# Editing a minibinder against a Falsirhodobacter GrlR family protein

The starting design was a 79-residue minibinder laid across a sheet of its target, a GrlR family regulatory protein from Falsirhodobacter. All structures and binding effects here were computed rather than measured, and may be mistaken.

Target sequence: MIEGLYHAHFSTDKDQGDGVAYLQDGKLHGGDSAMYYRGTYSVDGDRFEADLEVGCHTENTPITSITGAEVARHKISGTVDGEKVVCKAQTDQSPSVELDLVLTPIA

Starting binder: SFEEKLEKAEEISLEEFNEILKEKPEEIFEKAEEGKGQIYAGEDIEVGFEVADEENYILILAIRKEDKKAYYALEKVEN

Structure prediction before any mutation:
């Protein structure tokens, strides 16, 4: 069952980070200390797909997005592997950048 | 000083933690989107929320990495 609170670990060749995602009823909400995530997801068998808006908070936090843009859209596809979801994400702002993403249940 | 706030917070069960999130997750995450809250992940905090709630209150809700226990507080904000 792919609902509840997940730790999100992102990585590329150059960088990595951690955040939180809450999944319920096809909706995803999440964020970290600098960015927010908002969008939808679906699960069909072991296939996971999501479409996210990722943006910077309005505070004076340093802007540190994967794309360097203020708001970016990420398309996520992955496979449910036990309790985890192992994914790849791509953004329309920097299509050549591919991001690895692993969602692990919290609690 | 989020860790300092957790030292004063009430330990709650993971069941209670999940019930709080499940009730109105949009309100918690929307506060962060508006810049009226903070979300913590990594280092000593598995997940942490510090967000405005109702009139003059800040909701503190977290799971610590060290002990995997959940914490709750509702702090009154004064001028």
């Amino acid at each position: 069952m792919i609902e509840g609170l997940y730790h999100a670990h992102f990585s590329t060749d150059k960088d990595q980070g951690d955040g939180v995602a809450y999944l319920q009823d096809g909706k995803l909400h999440g964020g970290d200390s600098a960015m927010y995530y908002r969008g939808t997801y679906s699960v069909d068998g072991d296939r996971f797909e999501a479409d996210l808006e990722v943006g910077c908070h309005t505070e004076n936090t340093p802007i540190t997005s994967i794309t360097g843009a203020e708001v970016a859209r990420h398309k996520i596809s992955g496979t449910v592997d036990g309790e985890k979801v192992v994914c790849k994400a791509q953004t329309d702002q920097s299509p050549s950048v591919e991001l690895d993403l692993v969602l692990t249940p919290i609690a | 000083s989020f860790e300092e706030k957790l030292e004063k917070a009430e330990e709650i069960s993971l069941e209670e933690f999940n019930e709080i999130l499940k009730e109105k997750p949009e309100e918690i995450f929307e506060k962060a989107e508006e810049g009226k809250g903070q979300i913590y992940a990594g280092e000593d905090i598995e997940v942490g929320f510090e967000v405005a709630d109702e009139e003059n209150y800040i909701l503190i809700l977290a799971i610590r990495k060290e002990d995997k226990k959940a914490y709750y507080a509702l702090e009154k904000v004064e001028n």

The binder's second helix ran along the site. Its L14 touched target A107, while F17, L21, P25 and F29 covered target L5, Y22, H29 and G30. Further along, binder E33 lay against target Y36 and formed a salt bridge with target R38.

The binder's strands and a loop supplied the rest. I39 rested on target G31 and D32 and made a backbone hydrogen bond with target S33, and A41 sat over target D18 and G19. Binder E46, V47 and F49 met target L5, V20 and I106.

## A41->K + V47->N

Binder A41 lay over target D18 and G19, and binder V47 nestled among target L5, V20 and I106. The variant's predicted engagement with the target faded sharply against the starting design.

No reliable bound arrangement emerged. A polar amide in a hydrophobic patch and a long, charged lysine in place of alanine were both plausible causes.

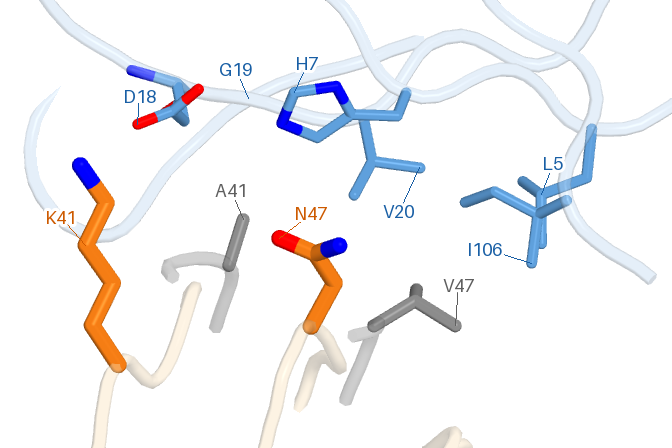
A41->K + V47->N laid onto the earlier pose near target L5, D18, V20 and I106, with old side chains gray, new ones orange and target residues blue. In every panel, a dashed line is a polar contact in that particular model; some don't hold up in repeat predictions, and the text doesn't count them.

## P25->V + A41->V

Binder P25 touched target Y22, and binder A41 covered target D18 and G19. Introducing the two valines raised the predicted affinity, and this became the best design so far.

V25 reached target H29 as well as Y22, and V41 added target V20. Binder K22 also met target Q24, while binder F29 traded target Y22 for V20. Both valines probably filled spare room, and removing proline may have steadied the helix, but their shares could not be separated.

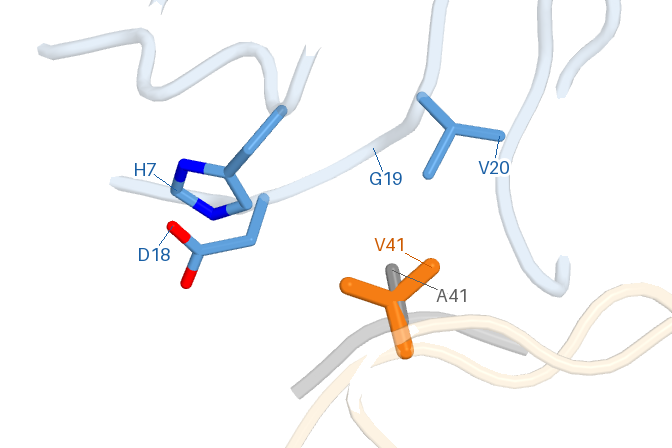
A41->V beside target H7, D18, G19 and V20.

## E46->I + K68->R

Binder E46 only grazed target I106, and binder K68 had no lasting contact. After these edits, the binder was predicted to hold on about as tightly as the best design so far, and they were not kept.

I46 settled against target I106, while R68 stayed out of steady contact. Isoleucine suited its hydrophobic neighbour, but the added contact apparently counted for little.

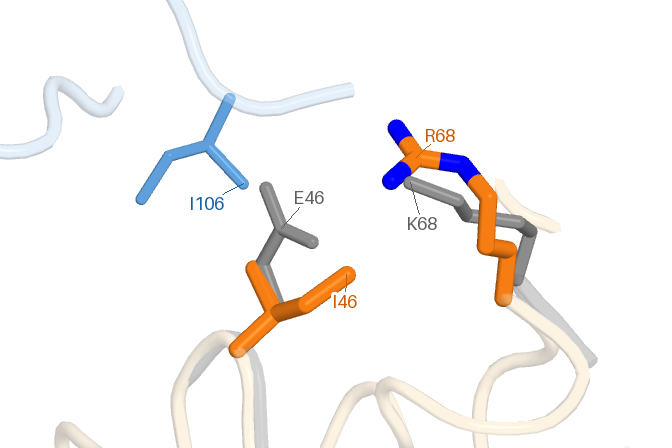
E46->I + K68->R, shown with target I106.

## A32->I + E46->I

Binder A32 hardly reached target H57, and binder E46 brushed target I106. For this binder, the pair helped predicted binding, and both edits joined the two valines in the best design so far.

I32 now lay against target H57, and I46 against target I106. Binder Q38 gained packing and a hydrogen bond to the backbone of target S33, while binder F29 left target V20. Since E46->I had made little difference alongside K68->R, the likelier contributor was I32, spanning a gap that alanine left open, though it was not tested alone.

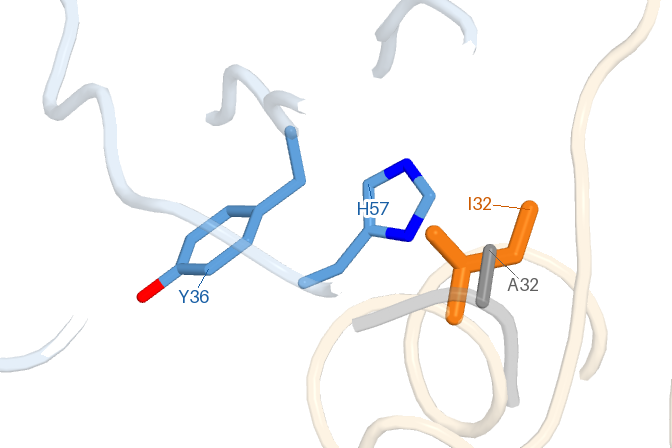
A32->I beside target Y36 and H57.

## V47->A + K68->R

Binder V47 contacted target L5, V20 and I106, whereas binder K68 had no regular partner. Set against the best design so far, the variant showed essentially no change in predicted affinity and was not adopted.

A47 kept only faint contact with those three residues, and R68 skimmed target I106. Valine's full bulk seemed dispensable, perhaps because neighbouring side chains still covered the patch.

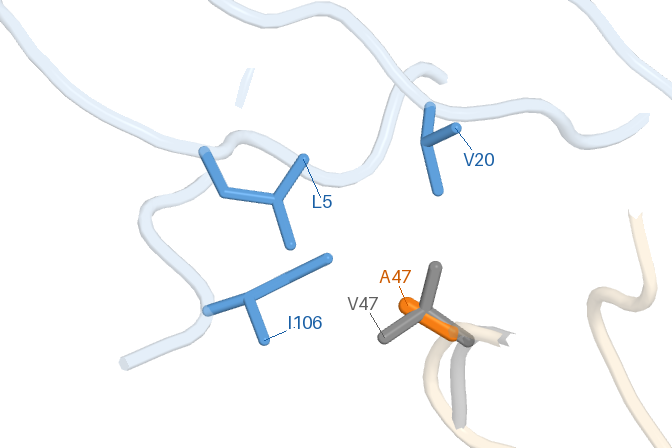
V47->A beside target L5, V20 and I106.

## L14->A + E33->S

Binder L14 by now had no steady contact, while binder E33 lay against target Y36 and R38 and paired with the arginine's charge. The variant's modelled engagement weakened, so the best design so far stood.

S33 on the binder still touched target Y36 but lost R38 altogether. The missing salt bridge was the most visible explanation. A14 had no steady contact either, but could have changed the binder's own packing.

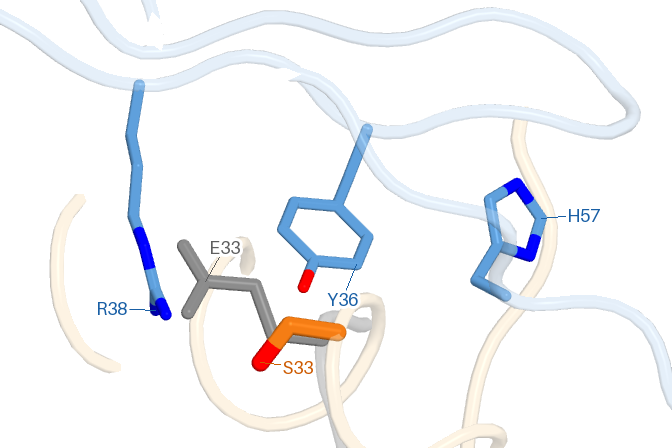
E33->S beside target Y36, R38 and H57.

## V25->A + I32->Q

Binder V25 covered target Y22 and H29, and binder I32 leaned on target H57. Introducing these edits lowered the predicted affinity, and neither was kept.

A25 lost target H29. Q32 still touched target H57 and made hydrogen bonds to it and to the backbone of target D32 and M35. Among other shifts, binder Q38 let go of target S33. The new hydrogen bonds apparently did not repay the lost packing, perhaps because polar groups must shed water to form them.

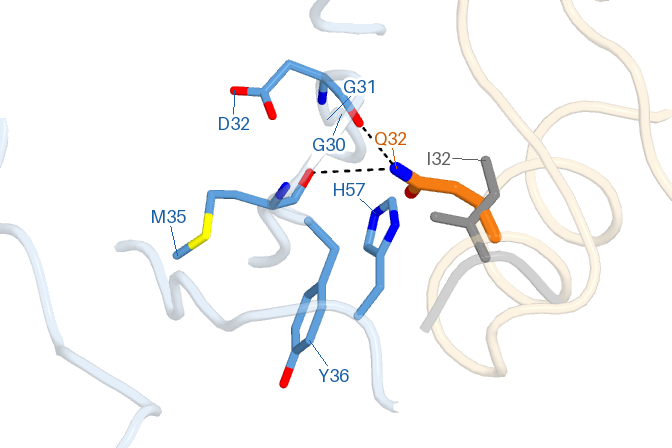
I32->Q beside target D32, M35, Y36 and H57.

## F29->Y + F49->V

Binder F29 rested on target H29 and G30, and binder F49 on target V20. After the edits, the binder was predicted to hold on far more loosely than the best design so far, which was retained.

Y29 kept its contacts and added a hydrogen bond to the backbone of target G30, but V49 no longer reliably reached the target. The pose shifted: binder I32 and I39 met target Y36, while binder L21 left target L5 and binder Q38 left target S33. Either the added hydroxyl or the missing ring may have unseated the binder.

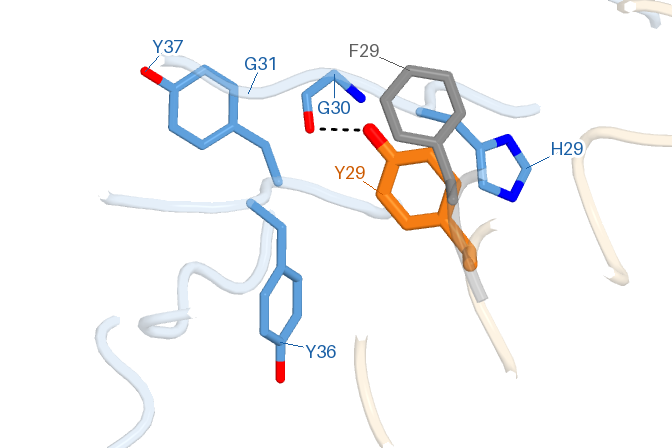
F29->Y beside target H29, G30, G31 and Y36.

## L14->T + I32->S

Binder L14 had no persistent contact, and binder I32 sat against target H57. For this binder, the pair greatly hindered predicted binding and was dropped.

T14 stayed clear of the target, and S32 scarcely reached target H57. Binder Q38 again lost target S33, and binder E26 lost a salt bridge with target K27. This fitted a need for hydrophobic bulk at position 32, although threonine, a poor helix former, may have added to the cost.

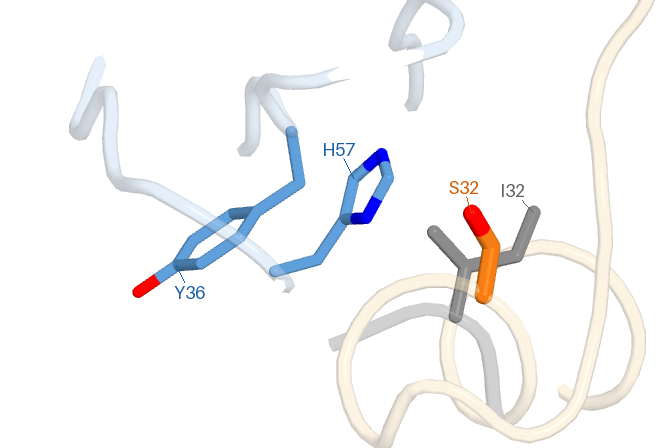
I32->S beside target Y36 and H57.

## K22->D + F29->L

Binder K22 lay against target Q24, and binder F29 against target H29 and G30. The variant showed a large loss in predicted affinity relative to the best design so far and was discarded.

D22 made a hydrogen bond to target Y22 instead. L29 touched the same residues as the phenylalanine had, but binder V25 slipped off target H29. A flat ring may cover the exposed backbone at a glycine better than leucine does, though the charge reversal at position 22 could also have been responsible.

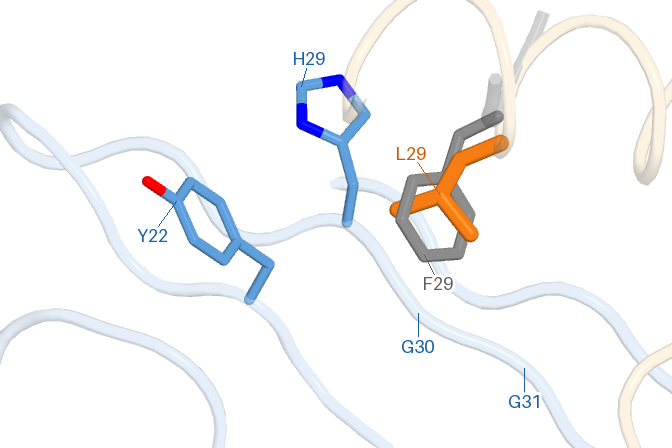
F29->L beside target Y22, H29, G30 and G31.

## E33->D + V47->A

Binder E33 touched target Y36 and R38, forming a salt bridge with the latter, and binder V47 contacted target L5, V20 and I106. The variant's predicted engagement faded, leaving the best design so far unchanged.

D33 kept the salt bridge and the contact with target Y36 but no longer lay along target R38. A47 again made only light contact. Since V47->A had been tolerated earlier, the shorter acid was the likelier cause, suggesting that length mattered as well as charge.

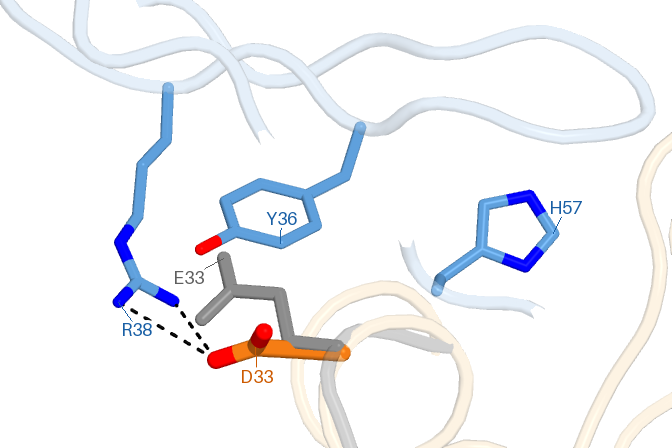
E33->D beside target Y36, R38 and H57.

## L21->K + E33->D

Binder L21 covered target L5 and Y22, and binder E33 engaged target Y36 and R38. Introducing the pair lowered the predicted affinity steeply, and it was set aside.

The model found no dependable pose. The loss exceeded that of the previous variant carrying E33->D, which pointed to an extra cost from placing lysine's charge on a hydrophobic patch.

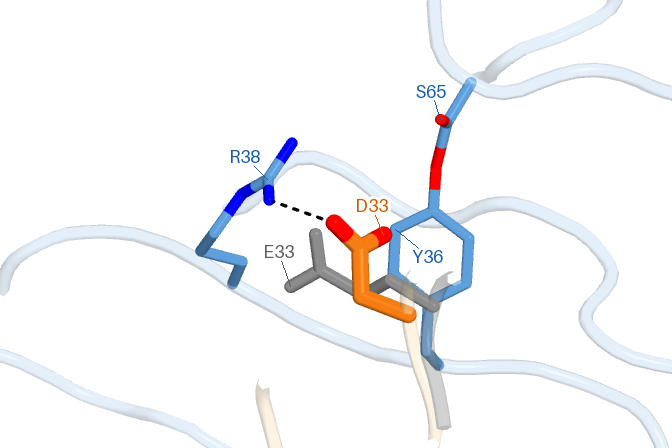
E33->D shown with target Y36, R38 and S65.

## L14->Y + V41->R

Binder L14 lacked a steady partner, and binder V41 sat over target D18 and G19. After these edits, the binder was expected to hold on more loosely than the best design so far, so they were not kept.

Y14 reached target A107. R41 made a hydrogen bond to target H7 and touched H7, G19 and V20, but not D18. The contacts alone did not explain the loss. As with lysine earlier, a long, charged side chain may have fitted position 41 poorly.

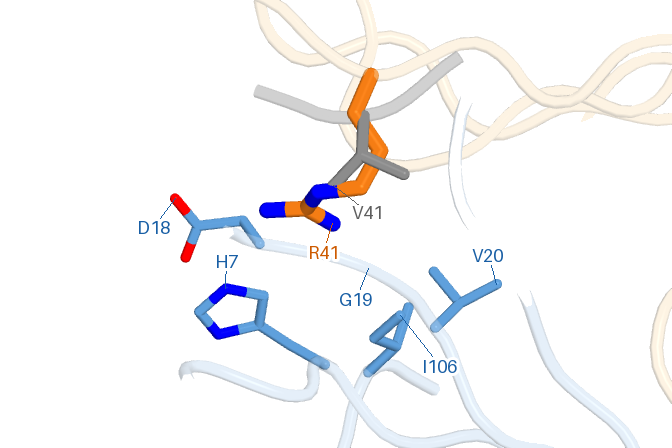
V41->R beside target H7, D18, G19 and V20.

## E26->D + V47->A

Binder E26 formed a salt bridge with target K27, and binder V47 sat among target L5, V20 and I106. For this binder, the pair was about neutral in predicted binding and was not carried forward.

D26 exchanged the salt bridge for a hydrogen bond to target H29, and A47 once more only brushed its neighbours. The new bond may have compensated, or the bridge may have been worth little.

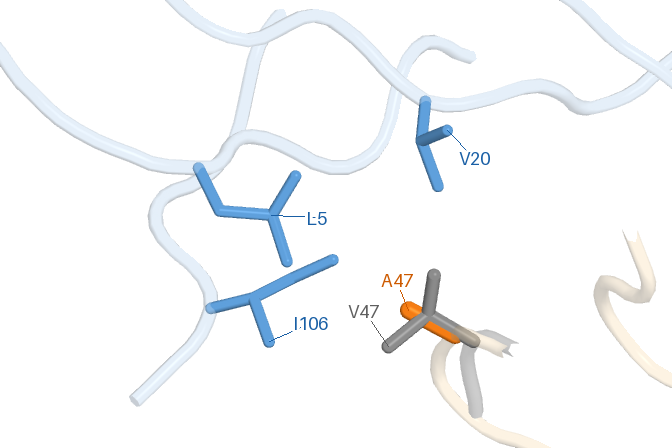
V47->A shown with target L5, V20 and I106.

## E26->K + F29->W

Binder E26 paired with target K27, and binder F29 covered target H29 and G30. Compared with the best design so far, the variant showed a loss in predicted affinity and was not adopted.

K26 put a positive charge close to target K27. W29 kept the ring's contacts and added a hydrogen bond to the backbone of target G30, but binder F49 left target V20. Charge repulsion, displacement by the larger ring, or both could have accounted for the result.

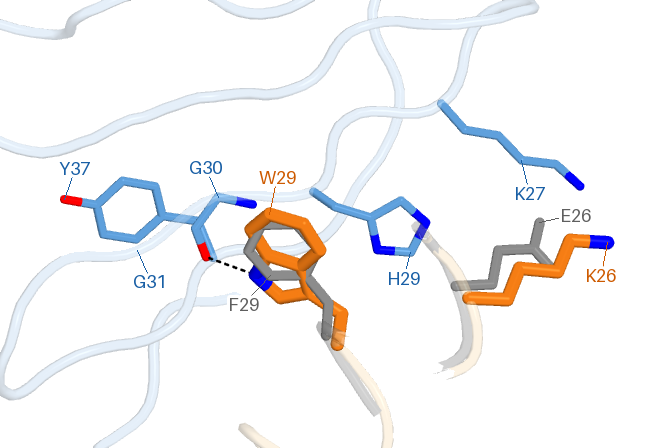
E26->K + F29->W beside target K27, H29, G30 and G31.

## E33->L + I46->W

Binder E33 met target Y36 and R38 through packing and a salt bridge, and binder I46 touched target I106. The variant's computed engagement fell off markedly, and the best design so far stayed in place.

L33 touched both of its target neighbours but could not form the salt bridge, and binder Q38 lost its hydrogen bond to target S33. W46 still lay on target I106. Packing alone seemed insufficient at position 33, though tryptophan's bulk could have contributed.

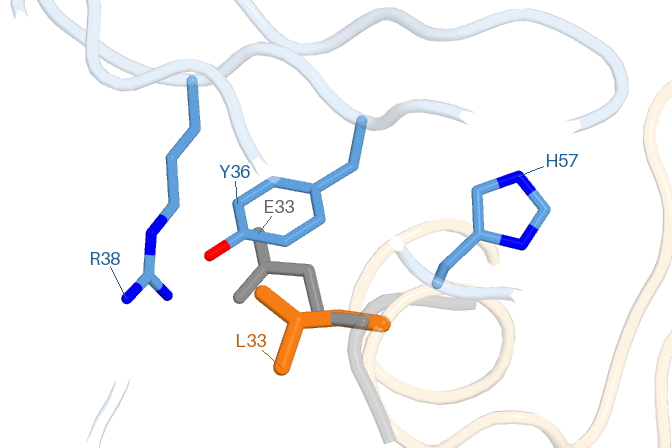
E33->L beside target Y36, R38 and H57.

## L21->K + E33->K

Binder L21 rested on target L5 and Y22, and binder E33 on target Y36 and the oppositely charged R38. Introducing the two lysines lowered the predicted affinity greatly, and neither was kept.

K21 still touched target L5 and Y22. K33 kept target Y36 and found a salt bridge with target E53, but sat close to the positive target R38. Binder Q38 lost its hydrogen bond to target S33. Repulsion at one position and a partly buried charge at the other probably outweighed the new bridge.

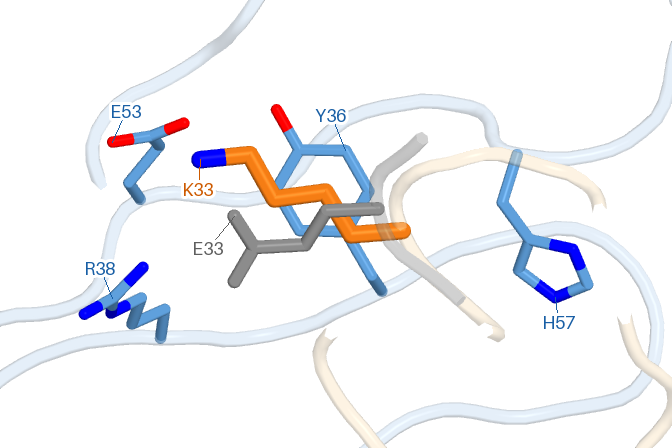
E33->K beside target Y36, R38, E53 and H57.

## The final design

The best design overall carried P25->V + A32->I + A41->V + E46->I. It was predicted to bind far better than the starting design, with a confidently modelled interface.

Final binder: SFEEKLEKAEEISLEEFNEILKEKVEEIFEKIEEGKGQIYVGEDIIVGFEVADEENYILILAIRKEDKKAYYALEKVEN

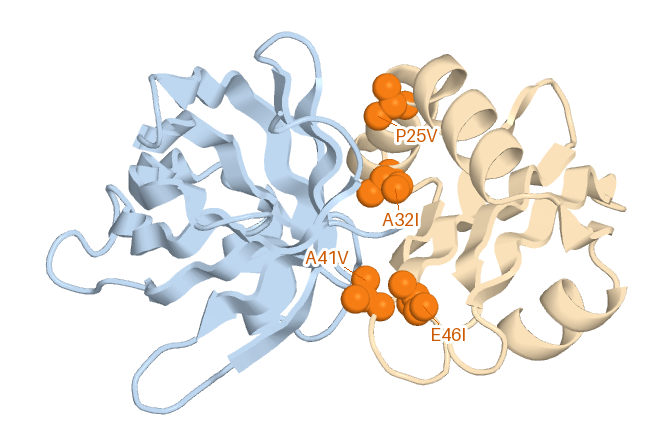
The whole final complex, with the target pale blue, the binder pale orange and side chains that differ from the start as orange spheres.

## What this target wants from a binder

The predictions favored close hydrophobic coverage along the binder's helix: L21 over target L5 and Y22, V25 over target Y22 and H29, F29 over target H29 and G30, and I32 against target H57. At position 33 they favored glutamate, which offered target R38 both an opposite charge and enough length to lie alongside it.

Beyond the helix, they favored a compact valine at 41 over target D18 and G19, with F49 kept on target V20 and Q38 and I39 on the target's G31 to S33 stretch. There was more latitude at binder 46 (glutamate or isoleucine), 47 (valine or alanine) and 26 (either acid).

Because edits came in pairs, the cautions remained inferences. The predictions disfavored positive charges at binder 21, 26, 33 and 41, polar residues at 32 and 47, and replacing either phenylalanine at 29 or 49. Extra hydrogen bonds did not rescue variants that gave up packing elsewhere.